Sequential mutations in a nanobody against the lipoprotein GldH

The target was the gliding motility lipoprotein GldH from Phocaeicola paurosaccharolyticus, in a sequence that may cover only one domain of the protein. The binder was a nanobody of 118 residues, and both chains are numbered sequentially from their first residue. The structures and binding outcomes described here all come from computation; none was measured in a laboratory.

Target sequence: MKINSYIILLFTLSLASCQCNTKYHSYCSTSTGGWHKGDTLSYEIPSNLEKGEYIIEVGIRHSGIYKYKNIWIEVANNFTDSKKIKCDSIQLILADKEGNWLGKGISGLYQKDSLLTKKFTVTNSNKAKISVRHIMRDKNLPGIRDFGIKLIKVSN

Starting nanobody: EVQLVESGGGLVQPGGSLRLSCAASGYTFSTFAHGWYRQAPGKGREFVAAILVDGSTLYADSVKGRFTISRDNSKNTVYLQMNSLRAEDTAVYYCAAFEELWISSDYWGQGTQVTVSS

The two are predicted to dock like this:
Amino acid sequence: MKINSYIILLFTLSLASCQCNTKYHSYCSTSTGGWHKGDTLSYEIPSNLEKGEYIIEVGIRHSGIYKYKNIWIEVANNFTDSKKIKCDSIQLILADKEGNWLGKGISGLYQKDSLLTKKFTVTNSNKAKISVRHIMRDKNLPGIRDFGIKLIKVSN
Amino acid sequence: EVQLVESGGGLVQPGGSLRLSCAASGYTFSTFAHGWYRQAPGKGREFVAAILVDGSTLYADSVKGRFTISRDNSKNTVYLQMNSLRAEDTAVYYCAAFEELWISSDYWGQGTQVTVSS
């Protein structure tokens, strides 16, 4: 009975996904005390991800205790070869020059979304994976709560 | 001060066309990627189209073949030509600018309403 419920739910979600162009969207939480430099967040992409062209949108959720206006992160993927990791370093701007948070949110939790301005080609549909870590100098980043990855199917 | 100002929205019948414009100021236009996003009531903001610094264009599959993004660097303006409009294209359309590579600022306009209705 419960296995059949998962199959029905998955089928329903697949139909909705075809209408939204988003093929993957998931958040991973950091540790309770913040995002430690050794904490690599892992995003296991379902094996049925369509091959083709994608853009990646990232999201970061943080509290008001985060002490910087920005964050540097490394995004790694194996989209073209399961044994070769491609890395991109990106900076997310979380506050304006006056220190006002740019993210949206309630109750002191802010979500900032951004587009990675690069096309990602998926030719390896088996065990596709994204890994994310911060590359700030600090050993730990208190106030960072979650990081999200969204894959959007695109074409030229 | 960075500003993105959208225009060209309005009410149009299904099958019709609109051309959105986004006038940009306050940054070096040619060094940013630009995009269009849309948000229908009660929905999250969704990607529509982008033009990268190298001029390559990307489209959400739902608009490919109907929408065309373009830019004019001499006018600091991004365009979205929307053809064969459908009711599901009804949304507020936002222009966005994204600093490329490893220094990533993003800027957003206030939005322009597009309504596709009989």
């Amino acid at each position: 009975m419960k296995i059949n419920s998962y199959i029905i739910l998955l089928f329903t979600l697949s139909l909705a996904s075809c209408q939204c162009n988003t093929k993957y969207h998931s958040y991973c939480s950091t540790s309770t005390g913040g995002w430690h430099k050794g904490d690599t967040l892992s995003y296991e992409i379902p094996s049925n991800l369509e091959k083709g062209e994608y853009i990646i949108e990232v999201g970061i959720r943080h509290s008001g205790i985060y002490k910087y206006k920005n964050i540097w992160i490394e995004v790694a993927n194996n989209f073209t070869d399961s044994k070769k990791i491609k890395c991109d370093s990106i900076q997310l701007i979380l506050a304006d020059k006056e220190g006002n948070w740019l993210g949206k949110g309630i109750s002191g939790l802010y979500q900032k979304d951004s587009l990675l301005t690069k096309k990602f080609t998926v030719t390896n549909s088996n065990k596709a994976k994204i890994s994310v870590r911060h590359i700030m100098r600090d050993k730990n980043l208190p106030g960072i709560r979650d990081f999200g990855i969204k894959l959007i199917k695109v074409s030229n | 001060e960075v500003q993105l100002v959208e225009s060209g929205g309005g009410l149009v019948q299904p099958g019709g066309s609109l051309r959105l414009s986004c006038a940009a100021s306050g940054y070096t236009f040619s060094t940013f990627a630009h995009g269009w996003y849309r948000q229908a009531p009660g929905k999250g903001r969704e990607f529509v189209a982008a033009i990268l610094v190298d001029g390559s264009t990307l489209y959400a599959d739902s608009v490919k073949g109907r929408f065309t993004i373009s830019r004019d660097n001499s006018k600091n303006t991004v365009y979205l030509q929307m053809n064969s409009l459908r009711a599901e294209d009804t949304a507020v359309y936002y222009c966005a600018a994204f600093e490329e590579l490893w220094i990533s600022s993003d800027y957003w306009g206030q939005g322009t309403q597009v309504t596709v209705s009989s």

In the starting model, the nanobody lay against a surface built from several target strands and the loops beside them. Its CDR3 supplied three of the main contacts. F98 rested on the target's L115 and T117, S104 paired backbone to backbone with Q91, and D106 formed a salt bridge with K112. From CDR1, A33 also touched T117. In CDR2, L58 sat against K119 and V154, while Y59 paired through its backbone with S155 and placed its ring on N156. The framework took a large share as well. F47 covered a greasy patch of I55, I152 and V154, Y37 hydrogen-bonded to E57, A60 and S62 met N21, and D61 reached N21, K153 and S155. Each round below introduced one or more mutations into the current lead, which was replaced only when a variant was predicted to bind better.

The first round tested F98L in CDR3. F98 lay on the target's L115 and T117, and the mutation exchanged its aromatic ring for a smaller, branched aliphatic side chain. Predicted affinity was much lower, and the starting design remained the current lead. The model no longer placed the binder reliably, so no new contacts can be described. A likely reason is that leucine, though still hydrophobic, offered less surface to L115 and T117 than the flat ring had.

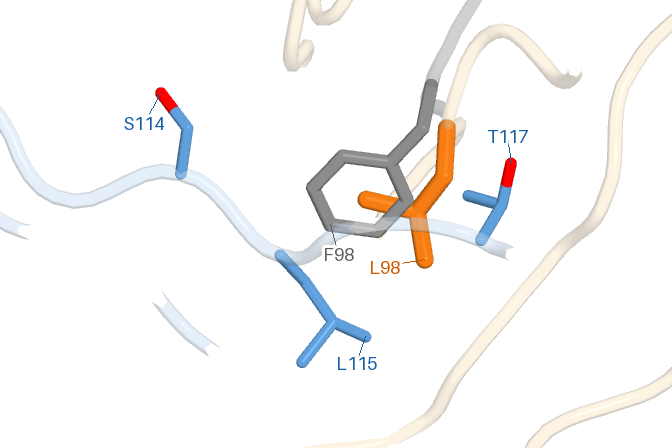
Close-up of F98L, with the old side chain in gray, the new one in orange, and the target's S114, L115 and T117 in blue. Only one of the repeated predictions is pictured each time, with dashes for its possible hydrogen bonds; a bond that most other predictions lack is treated as absent in the text.

The second round combined A33L, Y59E and E99W. A33 touched T117, Y59 held S155 through its backbone and N156 through its ring, and E99 made only slight contact with T117. The triple mutant was expected to be a much weaker binder and was not kept. Its placement was too uncertain to read contacts from, and with three mutations made together, the loss cannot be assigned to any one of them.

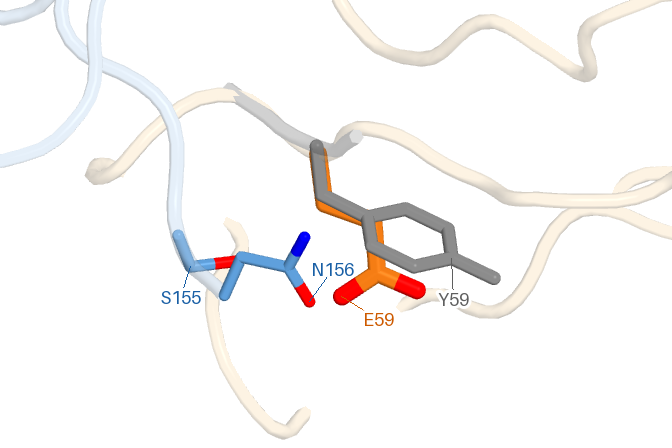
Close-up of Y59E from the triple mutant, with the target's S155 and N156.

Next came S105Q, near the end of CDR3, where the small S105 only grazed the target's I93. Predicted affinity was about the same, so the current lead stood. Q105 did settle more fully against I93, but the extra contact brought no predicted benefit. One plausible reason is that glutamine's polar end gains little beside a hydrophobic isoleucine.

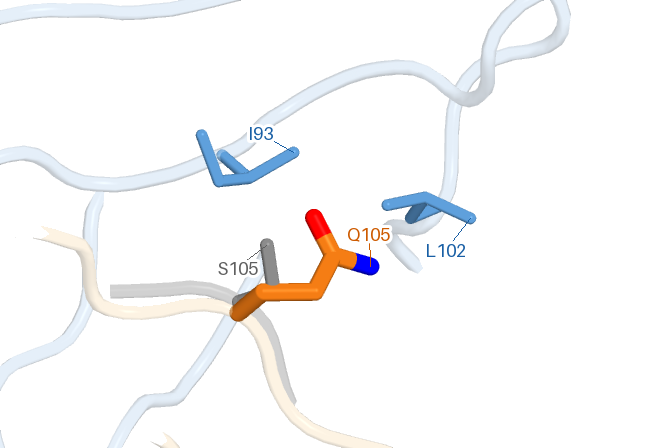
Close-up of S105Q, with the target's I93 and L102.

The fourth round replaced a charged residue with a greasy one, D106I. D106 formed the salt bridge with the target's K112. This mutation was predicted to weaken binding severely, and D106 was retained. The model gave no dependable placement for the variant. The probable cause is simple: isoleucine has no negative charge with which to answer the lysine.

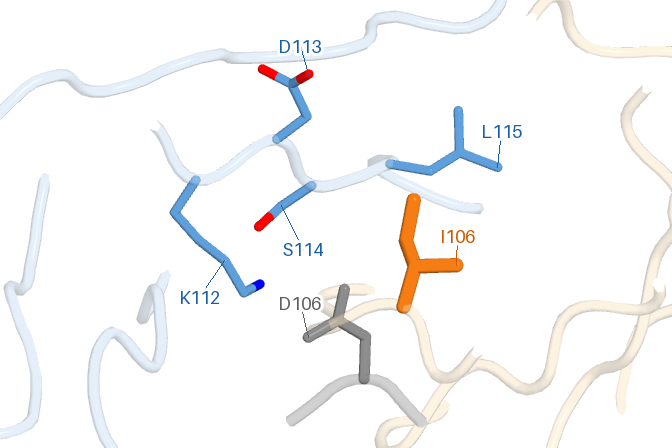
Close-up of D106I, with the target's K112, D113, S114 and L115.

The fifth round changed three CDR3 residues at once: L101N, W102S and S105W. In the current lead, all three made light contacts, L101 with T117, W102 with W72, S89, I90 and Q91, and S105 with I93. The variant was expected to bind far more weakly and was set aside. Its modelled position was unreliable. Two hydrophobic side chains had become small or polar while a bulky ring was added elsewhere, and the round cannot show which change did the damage.

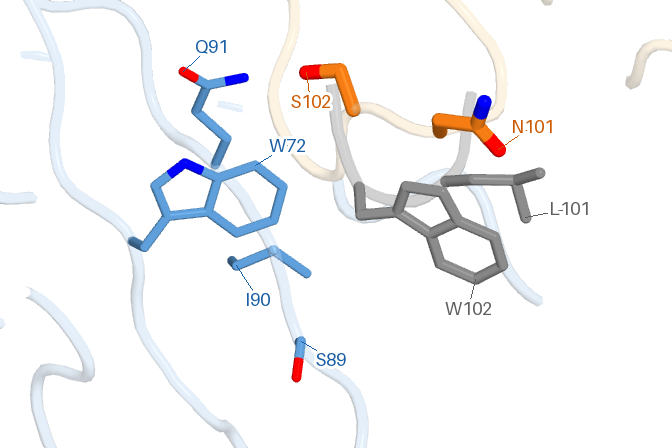
Close-up of L101N and W102S, with the variant laid onto the earlier design's pose and the target's W72, S89, I90 and Q91 shown.

Y59E was then tested alone. As before, Y59 paired with the S155 backbone and rested its ring on N156. On its own, the mutation was predicted to weaken binding, though less drastically than the triple mutant that had contained it, and Y59 stayed. E59 kept no lasting contact with the target. The loss of both the backbone pairing and the ring's contact probably accounts for the decline.

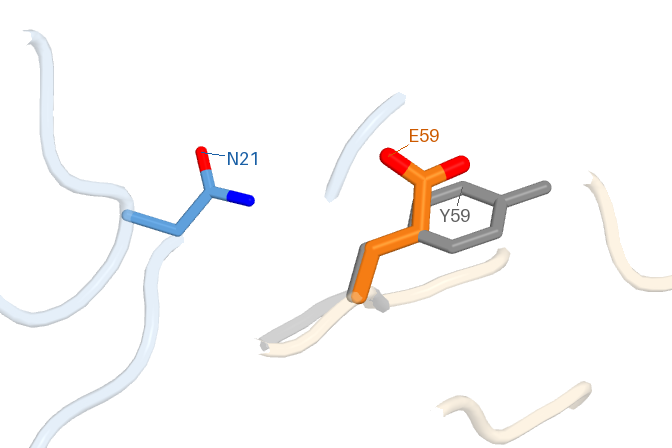
Close-up of Y59E, with the old binder laid onto the new pose and the target's N21 shown.

The seventh round returned to the edge of CDR3 with S105D, again starting from a serine that only brushed I93. Predicted affinity was lower, and S105 was kept. D105 had no stable contact with the target, and the whole binder shifted in the model. F47 moved from V154 onto L115, L52 gained contact with I55 and K119, L58 let go of K119, and Y59 lost its backbone pairing with S155. A negative charge is poorly suited to a place beside isoleucine, which may be why the original arrangement was not held.

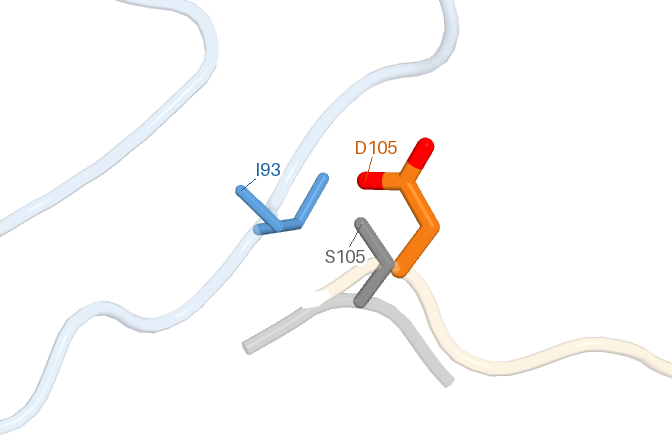
Close-up of S105D, with the target's I93.

Another combination followed: Y59D, W102L and S104A. Y59 contacted S155 and N156, W102 lay lightly over W72, S89, I90 and Q91, and S104 paired with Q91 through its backbone. Together the mutations were expected to give a much weaker binder, and none was carried forward. No trustworthy placement emerged. The set put an acid at position 59 and removed the tryptophan ring at 102, but their separate effects cannot be told apart.

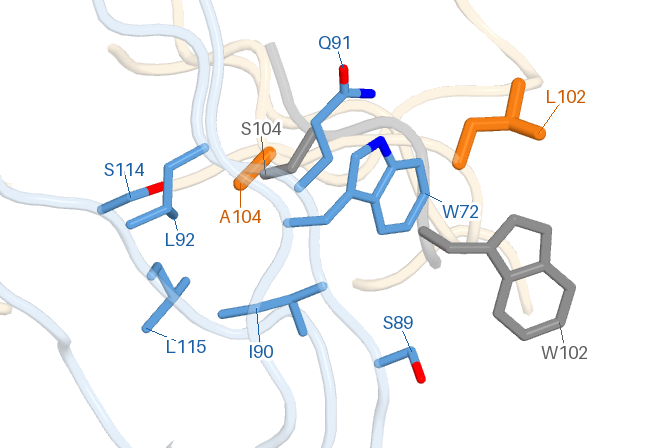
Close-up of S104A and W102L, with the variant laid onto the earlier design's pose and the target's W72, S89, I90, Q91, L92, S114 and L115 shown.

The ninth round tried a positive charge at the same CDR2 position, Y59R. The tyrosine it replaced had the backbone pairing with S155 and the ring contact with N156. Y59R was predicted to strengthen binding, and it became part of the current lead. R59 preserved the pairing with S155, and its side chain hydrogen-bonded to the backbone of N156. The likely gain is that a polar hydrogen bond took the place of a looser ring contact, with the backbone pairing undisturbed.

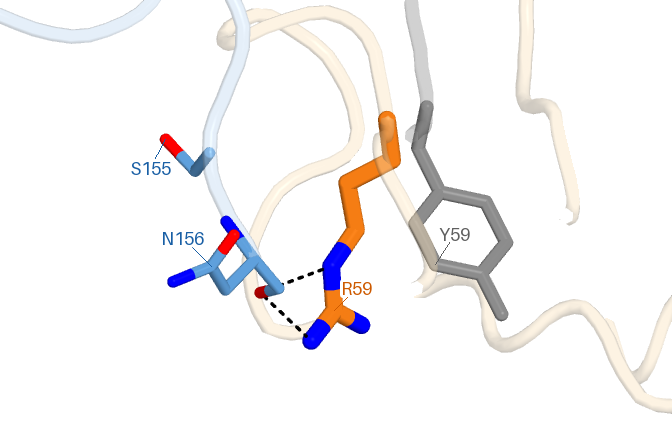
Close-up of Y59R, with the target's S155 and N156.

With R59 in place, L52V shortened a hydrophobic CDR2 side chain by one carbon. L52 lay against the target's T117 and K118. The mutation looks modest, yet predicted affinity was much lower, and L52 remained. V52 only just reached T117, and A33 lost its own contact with that residue. Y37 and F47 both gained contact with L115, without rescuing the prediction. Valine's shorter reach is the probable reason, although so large a drop is more than these contacts readily explain.

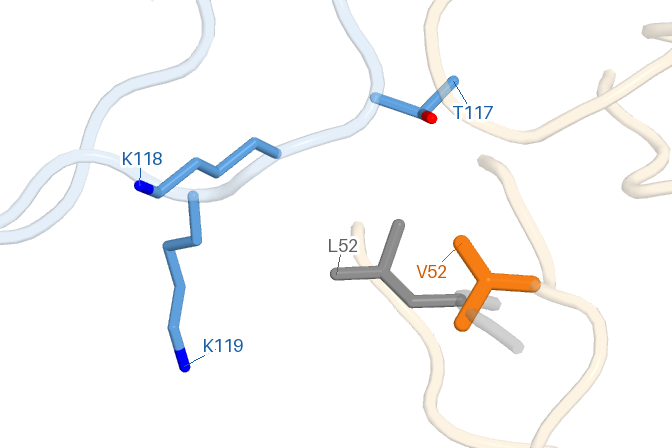
Close-up of L52V, with the target's T117, K118 and K119.

The eleventh round went back to position 98 with F98W, a larger aromatic residue in place of the phenylalanine on L115 and T117. The variant was expected to be a stronger binder, and W98 joined R59 in the current lead. W98 kept both contacts. Around it, F47 also reached L115, the side chain of D61 hydrogen-bonded to the backbone of S155, and W102 touched D88. The broader aromatic surface probably suited this hydrophobic spot, in keeping with the poor result for the smaller leucine.

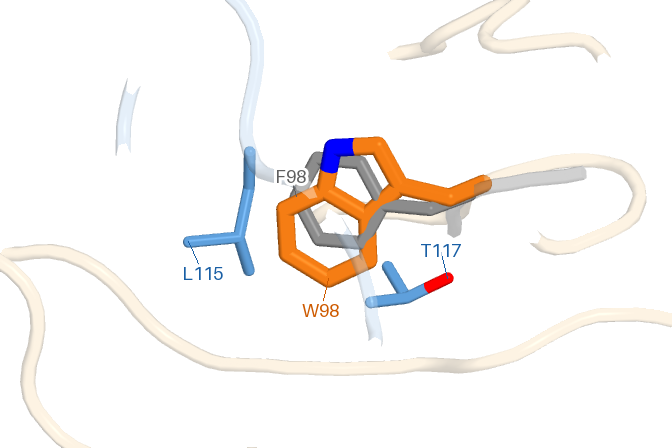
Close-up of F98W, with the target's L115 and T117.

Three CDR3 mutations came next: E99Q, I103L and S104G. E99 had no stable contact, I103 slightly touched Q91, and S104 paired with Q91 through its backbone. As a group they were predicted to strengthen binding, and all three were carried forward. Q99 lightly touched T117, while L103 and G104 each made slight contact with Q91 and I93. The backbone pairing with Q91 passed from position 104 to L101, which also settled on I90 and L116, while W102 gave up D88 and K118. Glycine's flexibility may have helped the loop rearrange, but the round does not separate the three contributions.

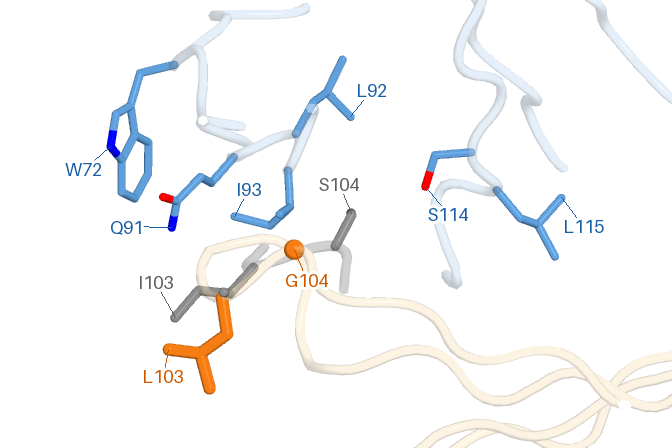
Close-up of I103L and S104G, with the target's W72, Q91, L92, I93, S114 and L115.

Position 104 was then tested alone with G104P. G104 made only light contact with Q91 and I93. The proline variant was expected to be a far weaker binder, and G104 stayed. P104 still touched Q91 and I93 lightly, along with L115, and E46 gained a hydrogen bond to N21, but D61 lost its side-chain bond to the S155 backbone. These contacts do not explain so large a fall. Proline's rigidity, in a loop that had held a flexible glycine, is a possible cause.

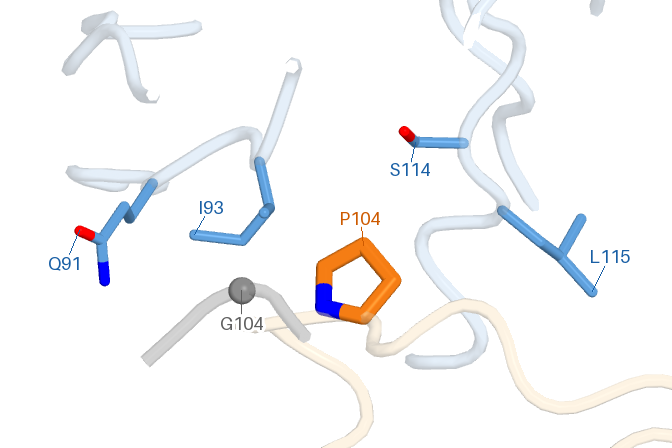
Close-up of G104P, with the target's Q91, I93, S114 and L115.

The following round combined A33N, T57H and S105M. A33 rested on T117, T57 lightly touched S155 and N156, and S105 skimmed I93. Predicted affinity was much lower, and the current lead was unchanged. N33 held T117 less well, H57 and M105 made about the same slight contacts as their predecessors, and L101 lost its backbone pairing with Q91. Placing polar asparagine where alanine had met T117 may have contributed, but the combination leaves the cause open.

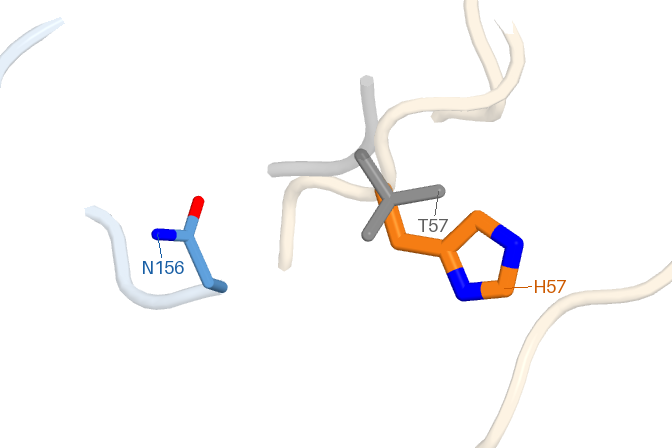
Close-up of T57H, with the target's N156.

S105Y offered the neighborhood of I93 a large aromatic ring in place of the barely engaged serine. Binding was predicted to be essentially unchanged, so S105 was retained. Y105 did lie against I93, much as Q105 had. The added contact again failed to improve the prediction, perhaps because this edge contributes little to binding.

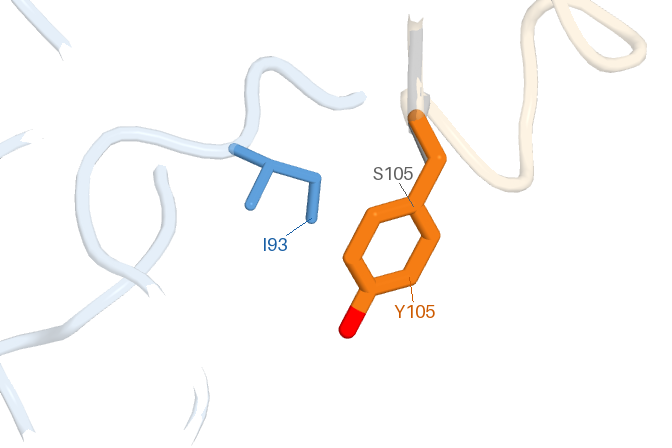
Close-up of S105Y, with the target's I93.

G104W put the largest side chain where the smallest had been, beside Q91 and I93. It was predicted to weaken binding drastically, and G104 was kept. W104 pressed onto Q91, but L101 lost its backbone pairing with that same residue and W102 lost its contact with W72. The bulk of the new side chain probably displaced its CDR3 neighbors.

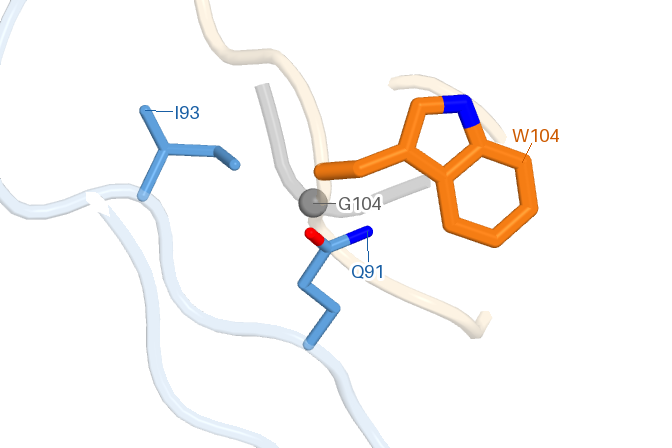
Close-up of G104W, with the target's Q91 and I93.

D106F tested the salt-bridge position again, this time with an aromatic residue in place of the aspartate that held K112. Predicted affinity was far lower, and D106 remained. As with D106I, the model could not place the variant dependably. The shared feature is the missing negative charge, which is the likeliest reason that neither hydrophobic replacement was tolerated.

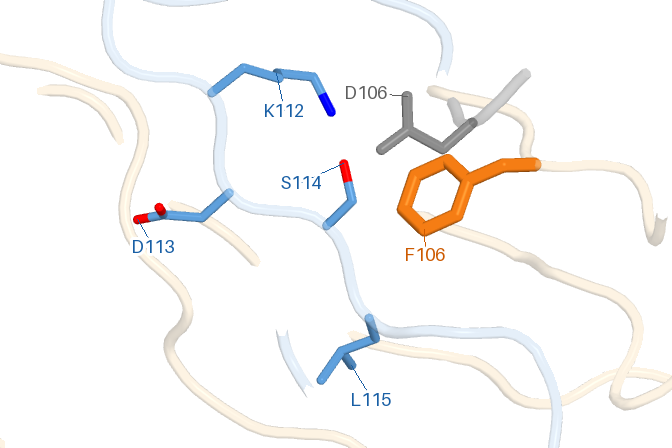
Close-up of D106F, with the target's K112, D113, S114 and L115.

The overall best design was therefore the current lead from the twelfth round, carrying Y59R, F98W, E99Q, I103L and S104G. It was expected to be a much stronger binder than the starting nanobody, and its interface was modelled with confidence.

Final nanobody: EVQLVESGGGLVQPGGSLRLSCAASGYTFSTFAHGWYRQAPGKGREFVAAILVDGSTLRADSVKGRFTISRDNSKNTVYLQMNSLRAEDTAVYYCAAWQELWLGSDYWGQGTQVTVSS

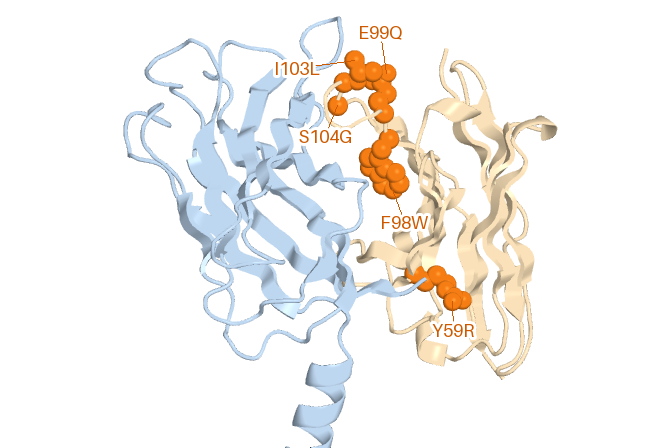
The whole final complex, with the target in pale blue, the binder in pale orange, and the side chains that differ from the start shown as orange spheres.

For this target, the predictions favor a broad aromatic residue at position 98, over L115 and T117: tryptophan did better than phenylalanine, and leucine did much worse. Position 106 calls for a negative charge opposite K112, and both hydrophobic substitutes failed there. At position 59, arginine was preferred, keeping the backbone pairing with S155 and adding a bond to N156; glutamate was unfavorable alone, and aspartate appeared only in a failed combination. Position 52 favors leucine's reach toward T117 over valine's. Position 104 is best left small and flexible, since proline and tryptophan were both poor, although glycine's own benefit was never separated from that of E99Q and I103L. Position 105 is forgiving of neutral residues, with serine, glutamine and tyrosine about equal, but an acid beside I93 should be avoided. A33, L101 and W102 appear worth keeping, though they were changed only in combinations. The framework contacts of Y37, F47, A60, D61 and S62 were never mutated, so their importance is inferred from the modelled interface alone.